# Antibody substitutions at the surface of a RidA family protein

The target, a RidA family protein from Oscillospiraceae: MKELVVSKNVFVTDDFSQAMKVGDLLYLSGITARNEKGEILEKDFEAQTVRIFKNIESILKEAGAVLDDVIKFTVYLKDINNLGKFRELRNQFFSAPRPPSTAVEVTGLVPGAIVEVEVIVDCGKR

The starting binder, an antibody Fv: VH: QVQLVQSGAEVKKPGASVKVSCKAFGYTFTTPSMHWVRQAPGQGLEWVGWIIPEFDFPRYAQKFQGRVTMTRDTSISTAYMELSRLRSDDTAVYYCARPNLNSYAGFDSWGQGTMVTVSS VL: DIQMTQSPSSVSASVGDRVTIACQASQYISNSLNWYQQRPGKAPQLLIYKASSLQSGVPSRFSGSGSGTDFTLTINSLQPEDFATYYCQQDPISPYTFGGGTKLEIK

Computed backbone of the complex, before any changes:
């Protein structure tokens, strides 16, 4: 059974869903530092990354999940040199052991974004 | 016009604490990170840490972990750095600095610096 | 921590000279290298970011080059206001370390 999960505190659009739960697994859209109005106000990498994790946390809360229920990261970076900064910030939000992670450098993201994160979450043990 | 204005010079004894302020003008204080950099007399520059004012979210260089606290008051657009258990080798000018808002690389705005002298 | 090594530590030059300053990172940092100028008693000022991009308002006689671990700041046709200390800085991995500085003195 497919269920939509929506947080009003995160950007809502008709173009895609924030998250979809299939069985015990929750699949999130790629999350940028957009606020609920769709604006990216944070200008540097650290500030956008923290906003992204708070956006993810808001979505997970609507599914009864927490950040440590994440089982896969996919990370899209405008500049791969920011991977070290990303890992340091992630380690402040997520407990060891951390889930599998893929990180890539990309030519473009939505205007204003310098980082985007996609996660898969296991809601079953909750 | 972007401007960062810091509190005045401080003289402290070893073992004391100091709290330096940095008030921001001419931009939205909460959206970029704020960094702190120090410089001992006649020496080079040393990064201390940063805070993201929107989230009250600090990060410190390992050397200062456990002795430094970075906070802010968003109602008055002011960042703070507090350094405790001061030693003579903490004598330095302490700068606040903000990353470039367009390129997000490099610090393009700096406070005037706050001299902290630690002497017995 | 990434170590940033600048050379020379000081250089004497005359107005009109061309000067180069080197900076070496202890590990690969791609182009994530910034250059600052600091006059005595003043805060640093950003000159170059991302190895070669000129900060707004900085004269075109300043240029940066390099990638990976080896970087260079070049000042063409020195002016009296260019006599200062210059620092490189990496920013991909905290702590965001600075080089030891290069003092540029008038001959």
């Amino acid at each position: 059974m497919k269920e939509l999960v929506v947080s009003k505190n995160v950007f809502v659009t008709d173009d895609f869903s924030q998250a979809m739960k299939v069985g015990d697994l929750l699949y999130l859209s790629g999350i940028t530092a957009r606020n609920e109005k769709g604006e990216i106000l944070e200008k540097d990498f650290e500030a956008q990354t923290v906003r992204i994790f708070k956006n993810i946390e808001s979505i997970l809360k609507e599914a009864g999940a927490v950040l440590d229920d994440v089982i896969k990261f996919t990370v899209y970076l405008k500049d791969i040199n920011n991977l070290g900064k990303f890992r340091e910030l992630r380690n402040q939000f997520f407990s060891a052991p951390r889930p599998p992670s893929t990180a890539v450098e990309v030519t473009g993201l939505v205007p204003g974004a310098i980082v985007e994160v996609e996660v898969i979450v296991d809601c079953g043990k909750r | 016009q972007v401007q960062l204005v810091q509190s005045g010079a401080e003289v402290k004894k070893p073992g004391a604490s100091v709290k330096v302020s940095c008030k921001a003008f001419g931009y939205t204080f909460t959206t970029p990170s704020m960094h702190w950099v120090r410089q001992a007399p006649g020496q080079g520059l040393e990064w201390v840490g940063w805070i993201i004012p929107e989230f009250d979210f600090p990060r410190y260089a390992q050397k200062f972990q456990g002795r430094v606290t970075m906070t802010r008051d968003t109602s008055i657009s002011t960042a703070y750095m507090e350094l405790s258990r001061l030693r003579s080798d903490d004598t330095a000018v302490y700068y606040c600095a903000r990353p470039n808002l367009n390129s997000y690389a490099g610090f393009d705005s700096w406070g005037q610096g706050t001299m902290v002298t630690v002497s017995s | 921590d990434i170590q940033m090594t600048q050379s020379p530590s000081s250089v004497s030059a005359s107005v009109g000279d061309r000067v180069t300053i080197a900076c070496q990172a202890s590990q690969y940092i791609s182009n994530s290298l910034n250059w600052y100028q600091q006059r005595p008693g003043k805060a640093p000022q950003l000159l170059i970011y991302k190895a070669s991009s000129l900060q707004s308002g900085v004269p075109s006689r300043f240029s940066g080059s390099g990638s990976g671990t080896d970087f260079t700041l070049t000042i063409n046709s020195l002016q009296p206001e260019d006599f200062a200390t210059y620092y490189c800085q990496q920013d991909p991995i905290s702590p965001y370390t600075f080089g030891g500085g290069t003092k540029l003195e008038i001959k």

The site on the target includes a loop carrying L41, K43 and D44, and helical stretches from E46 to K54 and from N81 to F93. Many of its residues are charged, but V50, L89 and F93 offer nonpolar surface. Binder residues are marked heavy-chain or light-chain and numbered sequentially along each chain, not by an antibody numbering scheme.

All structures and binding effects here are computed predictions, not experimental measurements.

## The heavy-chain loops and CDR-L3

Is there a gain, a loss or no change from heavy-chain T31S, E54D and F57L?

Prediction: A loss. In the starting design, heavy-chain T31 rests against target L41, heavy-chain E54 forms a salt bridge with target R51, and heavy-chain F57 covers target V50, Q92 and F93. The smaller replacements may not reach these partners, but the variant has no reliable modelled arrangement to check. The starting design remains the current lead.

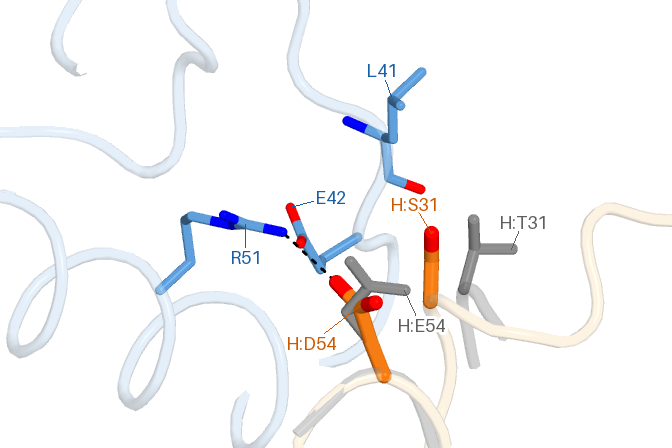
Heavy-chain T31S and E54D near target L41, E42 and R51, with old side chains gray, new ones orange and target residues blue. These views use one predicted model apiece and draw its polar contacts as dashes; the discussion ignores those that don't recur across predictions.

Where does the light-chain P92S design land relative to the current lead?

Prediction: Above it. Both proline and serine only graze the target here. Neighbouring light-chain I93 gains contact with target E88, while light-chain S32 loses its hydrogen bond to target N81. Removing the rigid proline may let CDR-L3 settle more comfortably. The substitution is carried forward.

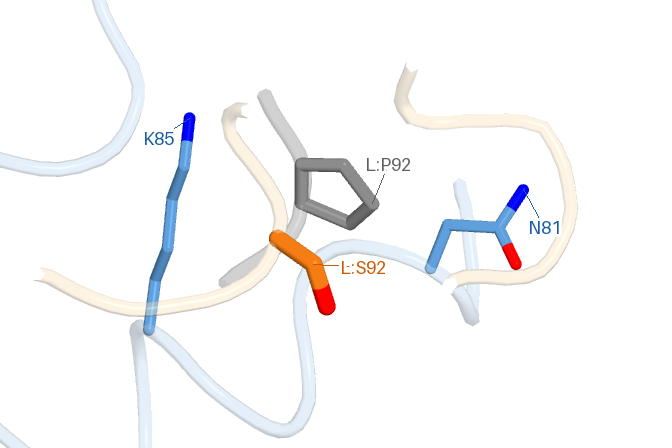
Light-chain P92S near target N81 and K85.

Is light-chain D91N likely to harm binding?

Prediction: Yes, it is likely harmful. Either residue hydrogen-bonds to target K85 through its backbone, but the contact between light-chain I93 and target E88 disappears. Removing a negative charge near the lysine may also cost some attraction. The aspartate stays.

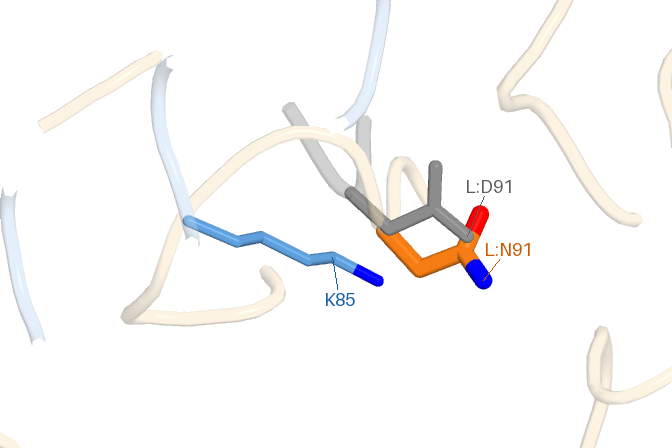
Light-chain D91N beside target K85.

Are heavy-chain P32N and S33F with light-chain S92Y harmful or helpful?

Prediction: Very harmful, apparently, and none is kept. In the current lead, heavy-chain S33 hydrogen-bonds to target D44 through both backbone and side chain, while the other two positions hardly meet the target. Phenylalanine cannot make that side-chain bond, which makes it a suspect, but the substitutions come together and yield no dependable model of the complex.

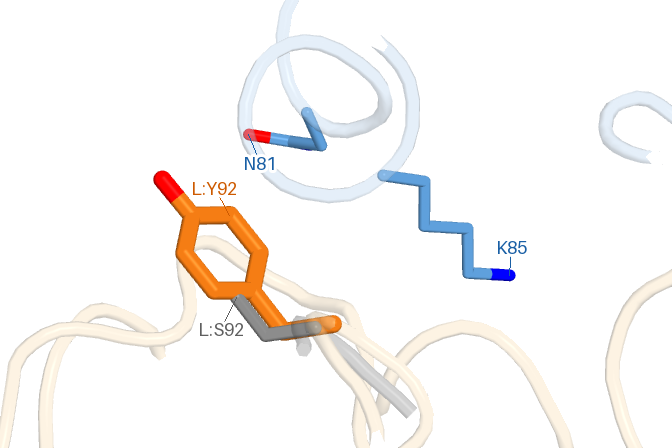
Light-chain S92Y near target N81 and K85, with the variant overlaid on the earlier design's pose.

## Around target E46 and K85

What happens to binding when the antibody carries light-chain S94Y?

Prediction: Binding probably improves greatly. The CDR-L3 serine hydrogen-bonds to target E88. Tyrosine instead bonds to target E46 and lies against E46, K85 and E88, plausibly because its ring suits the carbon stems of these charged side chains. New hydrogen bonds also join heavy-chain R59 to the target E88 backbone and light-chain Y96 to target K85, although heavy-chain I52 loses touch with target V50. This design becomes the current lead.

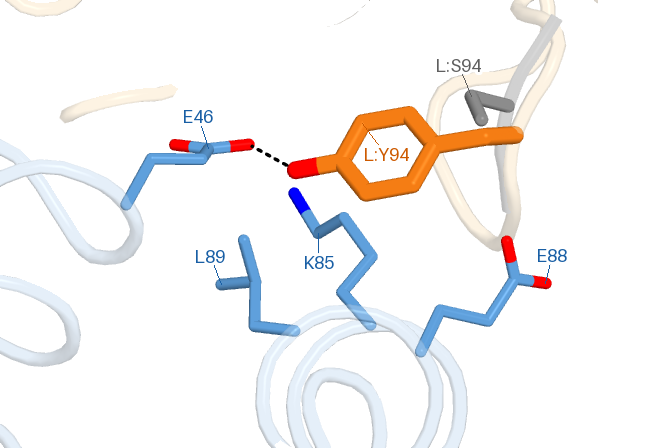
Light-chain S94Y among target E46, K85, E88 and L89.

Do heavy-chain P32A and I52L with light-chain Y96R bring a gain, a loss or no change?

Prediction: A loss. Heavy-chain A32 stays marginal, and heavy-chain L52 adds contact with target V50. Light-chain Y96 hydrogen-bonds to both target E46 and K85, whereas arginine pairs with the glutamate but puts a positive charge beside the lysine. That repulsion may contribute, as may the lost bond from heavy-chain R59 to the target E88 backbone. All three are dropped.

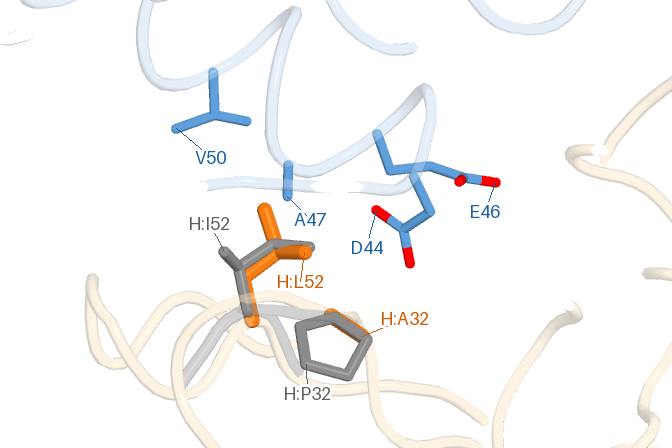
Heavy-chain I52L and P32A near target D44, E46, A47 and V50.

## CDR-H1 and the target loop

Where does heavy-chain T31S alone land relative to the current lead?

Prediction: About on par. Serine preserves the backbone hydrogen bond with target K43. It trades packing against target L41 for a bond to that residue's backbone and contact with target K43, while heavy-chain Y104 loses contact with target D44. The changes seem to cancel, and threonine stays.

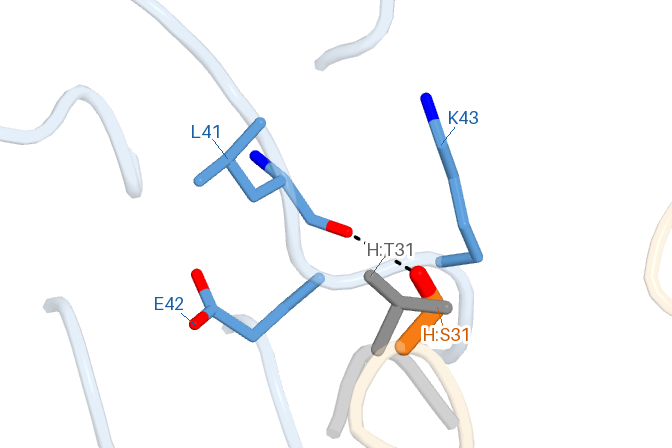
Heavy-chain T31S beside target L41, E42 and K43.

Is heavy-chain T31W likely to be harmful?

Prediction: Yes, likely very harmful. The contacts with target L41 and K43 vanish, and tryptophan merely brushes target D14. Its large double ring may not fit against the loop without displacing the antibody. The current lead stands.

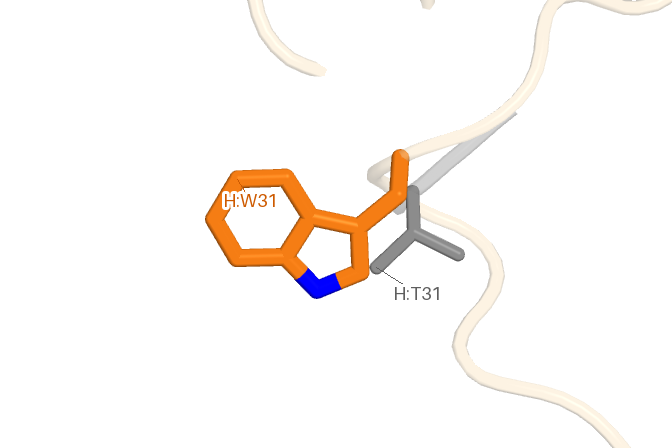
Heavy-chain T31W, with the old binder overlaid on the new pose and no target residue close enough to draw.

## CDR-H2 and the target helices

Is heavy-chain R59T with light-chain S30M and S92R harmful or helpful?

Prediction: Strongly harmful, apparently. Heavy-chain R59 holds target E88 through a salt bridge, packing and a bond to its backbone; threonine retains only the hydrogen bond to target Q92. In CDR-L1, light-chain M30 replaces a hydrogen bond to target N81 with packing against target I80 and N81. Light-chain R92 stays peripheral. The lost polar contacts plausibly outweigh the added packing, though no substitution is isolated. None is kept.

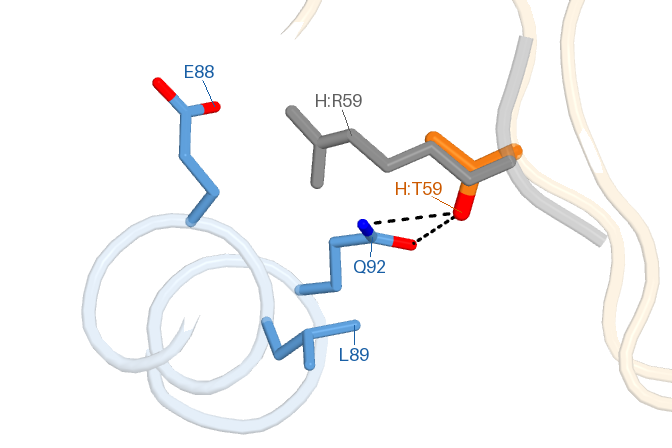
Heavy-chain R59T near target E88, L89 and Q92.

What happens to binding with heavy-chain F55K, P58H and R59F?

Prediction: Binding probably deteriorates. Heavy-chain F55 spreads across target E42, V50, R51 and K54. Lysine covers less and brings a like charge near target R51, whose salt bridge with heavy-chain E54 is lost. Heavy-chain F59 touches target E88 and Q92 without arginine's polar bonds, and heavy-chain H58, like the proline, scarcely reaches the target. Disrupted charge pairing is a reasonable explanation, and the design is set aside.

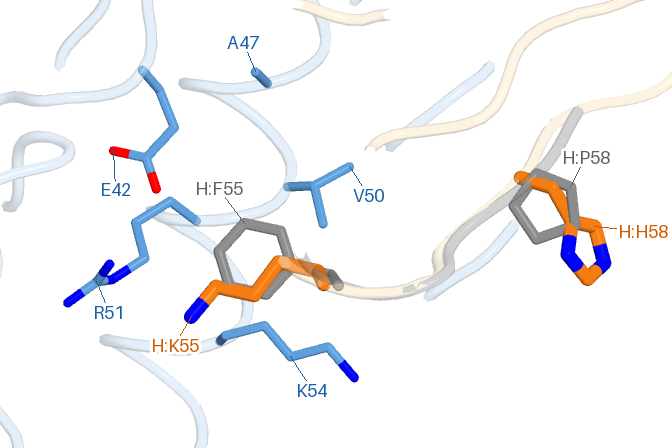
Heavy-chain F55K and P58H near target E42, A47, V50, R51 and K54.

## Across CDR-H1, CDR-H2 and CDR-L3

Gain, loss or no change from heavy-chain P32V?

Prediction: A gain. Proline only skims target D44, whereas valine sits against it, and the backbone of heavy-chain P58 gains a hydrogen bond to target Q92. A compact side chain on a freer backbone may improve the fit of CDR-H1. Valine joins the current lead.

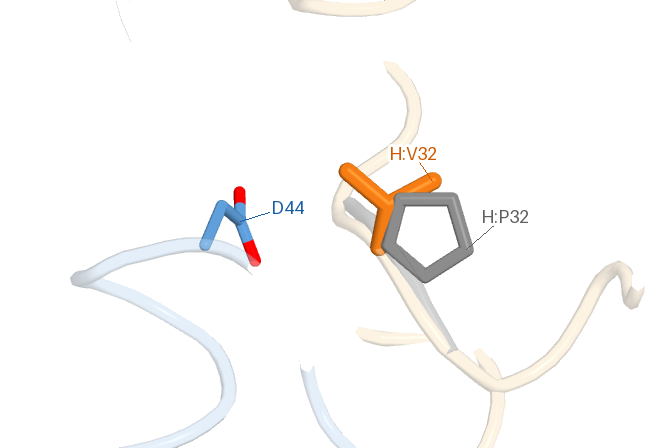
Heavy-chain P32V beside target D44.

Where does a design with heavy-chain T31S and F57I plus light-chain I93L land?

Prediction: Above the current lead, so all three are carried forward. Heavy-chain S31 keeps its backbone bond with target K43 but gives up target L41. Heavy-chain I57 touches only target F93, while heavy-chain I52 picks up target V50. Light-chain L93 meets target G84 instead of E88. Heavy-chain F55 and R59 also lose some packing, so the contacts do not readily explain the gain.

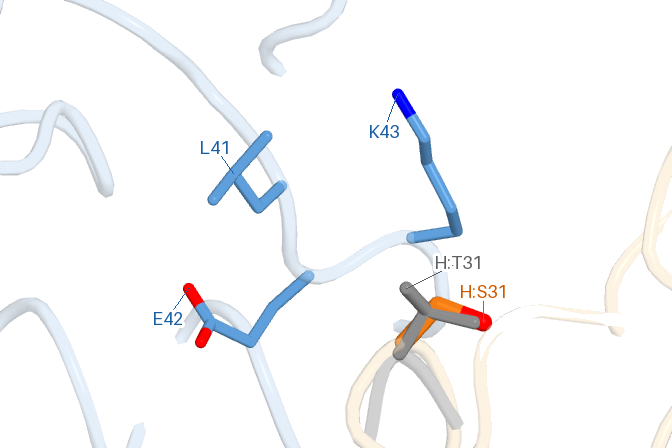
Heavy-chain T31S near target L41, E42 and K43.

Are heavy-chain S31F and F55E with light-chain Y94S likely to harm binding?

Prediction: Yes, probably severely. Light-chain S94 bonds to target E88 but abandons target E46 and K85, and light-chain Y96 loses its bond to that lysine. This reverses a large predicted gain and likely explains part of the drop. Heavy-chain E55 also loses contact with target R51, while heavy-chain F31 keeps the backbone bond and adds contact with target L41. The current lead is unchanged.

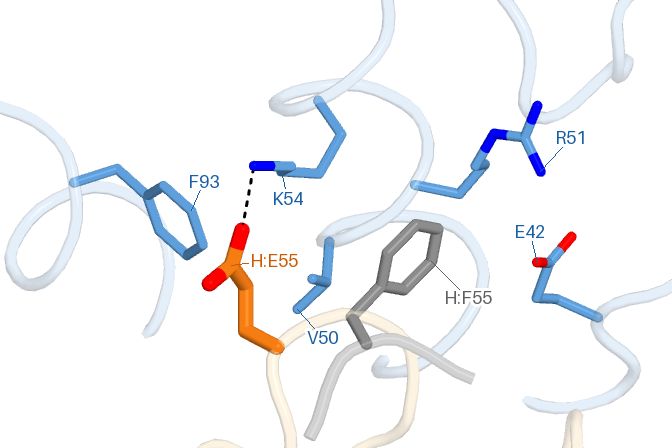
Heavy-chain F55E among target E42, V50, R51, K54 and F93.

Is heavy-chain V32R with light-chain S92Q and Y94E harmful or helpful?

Prediction: Very harmful, apparently, and none is adopted. The substitutions replace the valine against target D44, a serine at the fringe of target K85, and the tyrosine spanning target E46, K85 and E88. A glutamate near two target glutamates could be repelled, but without a trustworthy model of the complex this remains conjecture.

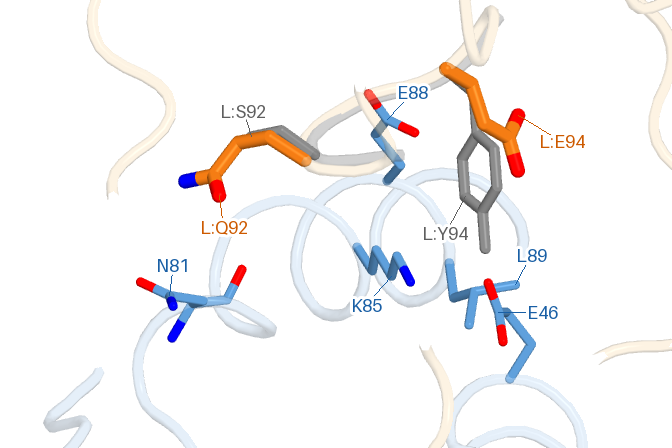
Light-chain Y94E and S92Q near target E46, N81, K85, E88 and L89.

## The whole interface

The best design carries heavy-chain T31S, P32V and F57I with light-chain P92S, I93L and S94Y, and is predicted to bind far better than the start.

Its sequence: VH: QVQLVQSGAEVKKPGASVKVSCKAFGYTFTSVSMHWVRQAPGQGLEWVGWIIPEFDIPRYAQKFQGRVTMTRDTSISTAYMELSRLRSDDTAVYYCARPNLNSYAGFDSWGQGTMVTVSS VL: DIQMTQSPSSVSASVGDRVTIACQASQYISNSLNWYQQRPGKAPQLLIYKASSLQSGVPSRFSGSGSGTDFTLTINSLQPEDFATYYCQQDSLYPYTFGGGTKLEIK

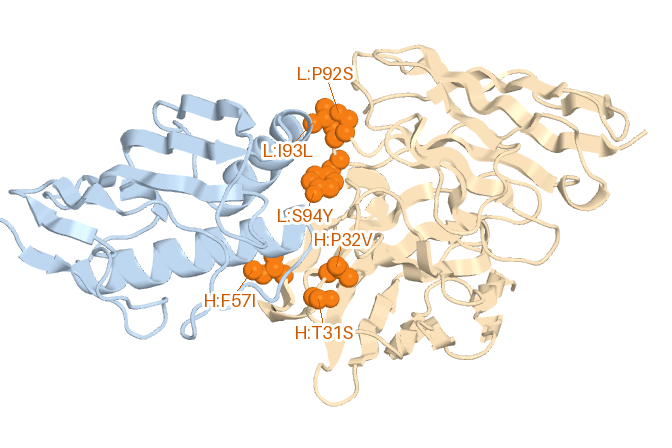
The final complex, with the target pale blue, the binder pale orange and side chains that differ from the start as orange spheres.

What does this target want from a binder?

The predictions favor tyrosines at light-chain 94 and 96, offering rings and hydroxyls to the mixed charges around target E46 and K85. The evidence is clearest for light-chain Y94. Single substitutions also support aspartate at light-chain 91, and serine at light-chain 92 and valine at heavy-chain 32 in place of prolines.

Combined substitutions suggest, less directly, keeping heavy-chain S33 for hydrogen bonds to target D44, heavy-chain E54 and R59 for salt bridges to target R51 and E88, and aromatic heavy-chain F55 over target V50, R51 and K54. Heavy-chain W50 and Y104 add packing but are untested.

At heavy-chain 31, the predictions favor serine or threonine and argue against tryptophan. They also caution against charged replacements for the aromatics at heavy-chain 55 and light-chain 94 and 96, where a side chain attracted to one target charge can end up beside another that repels it.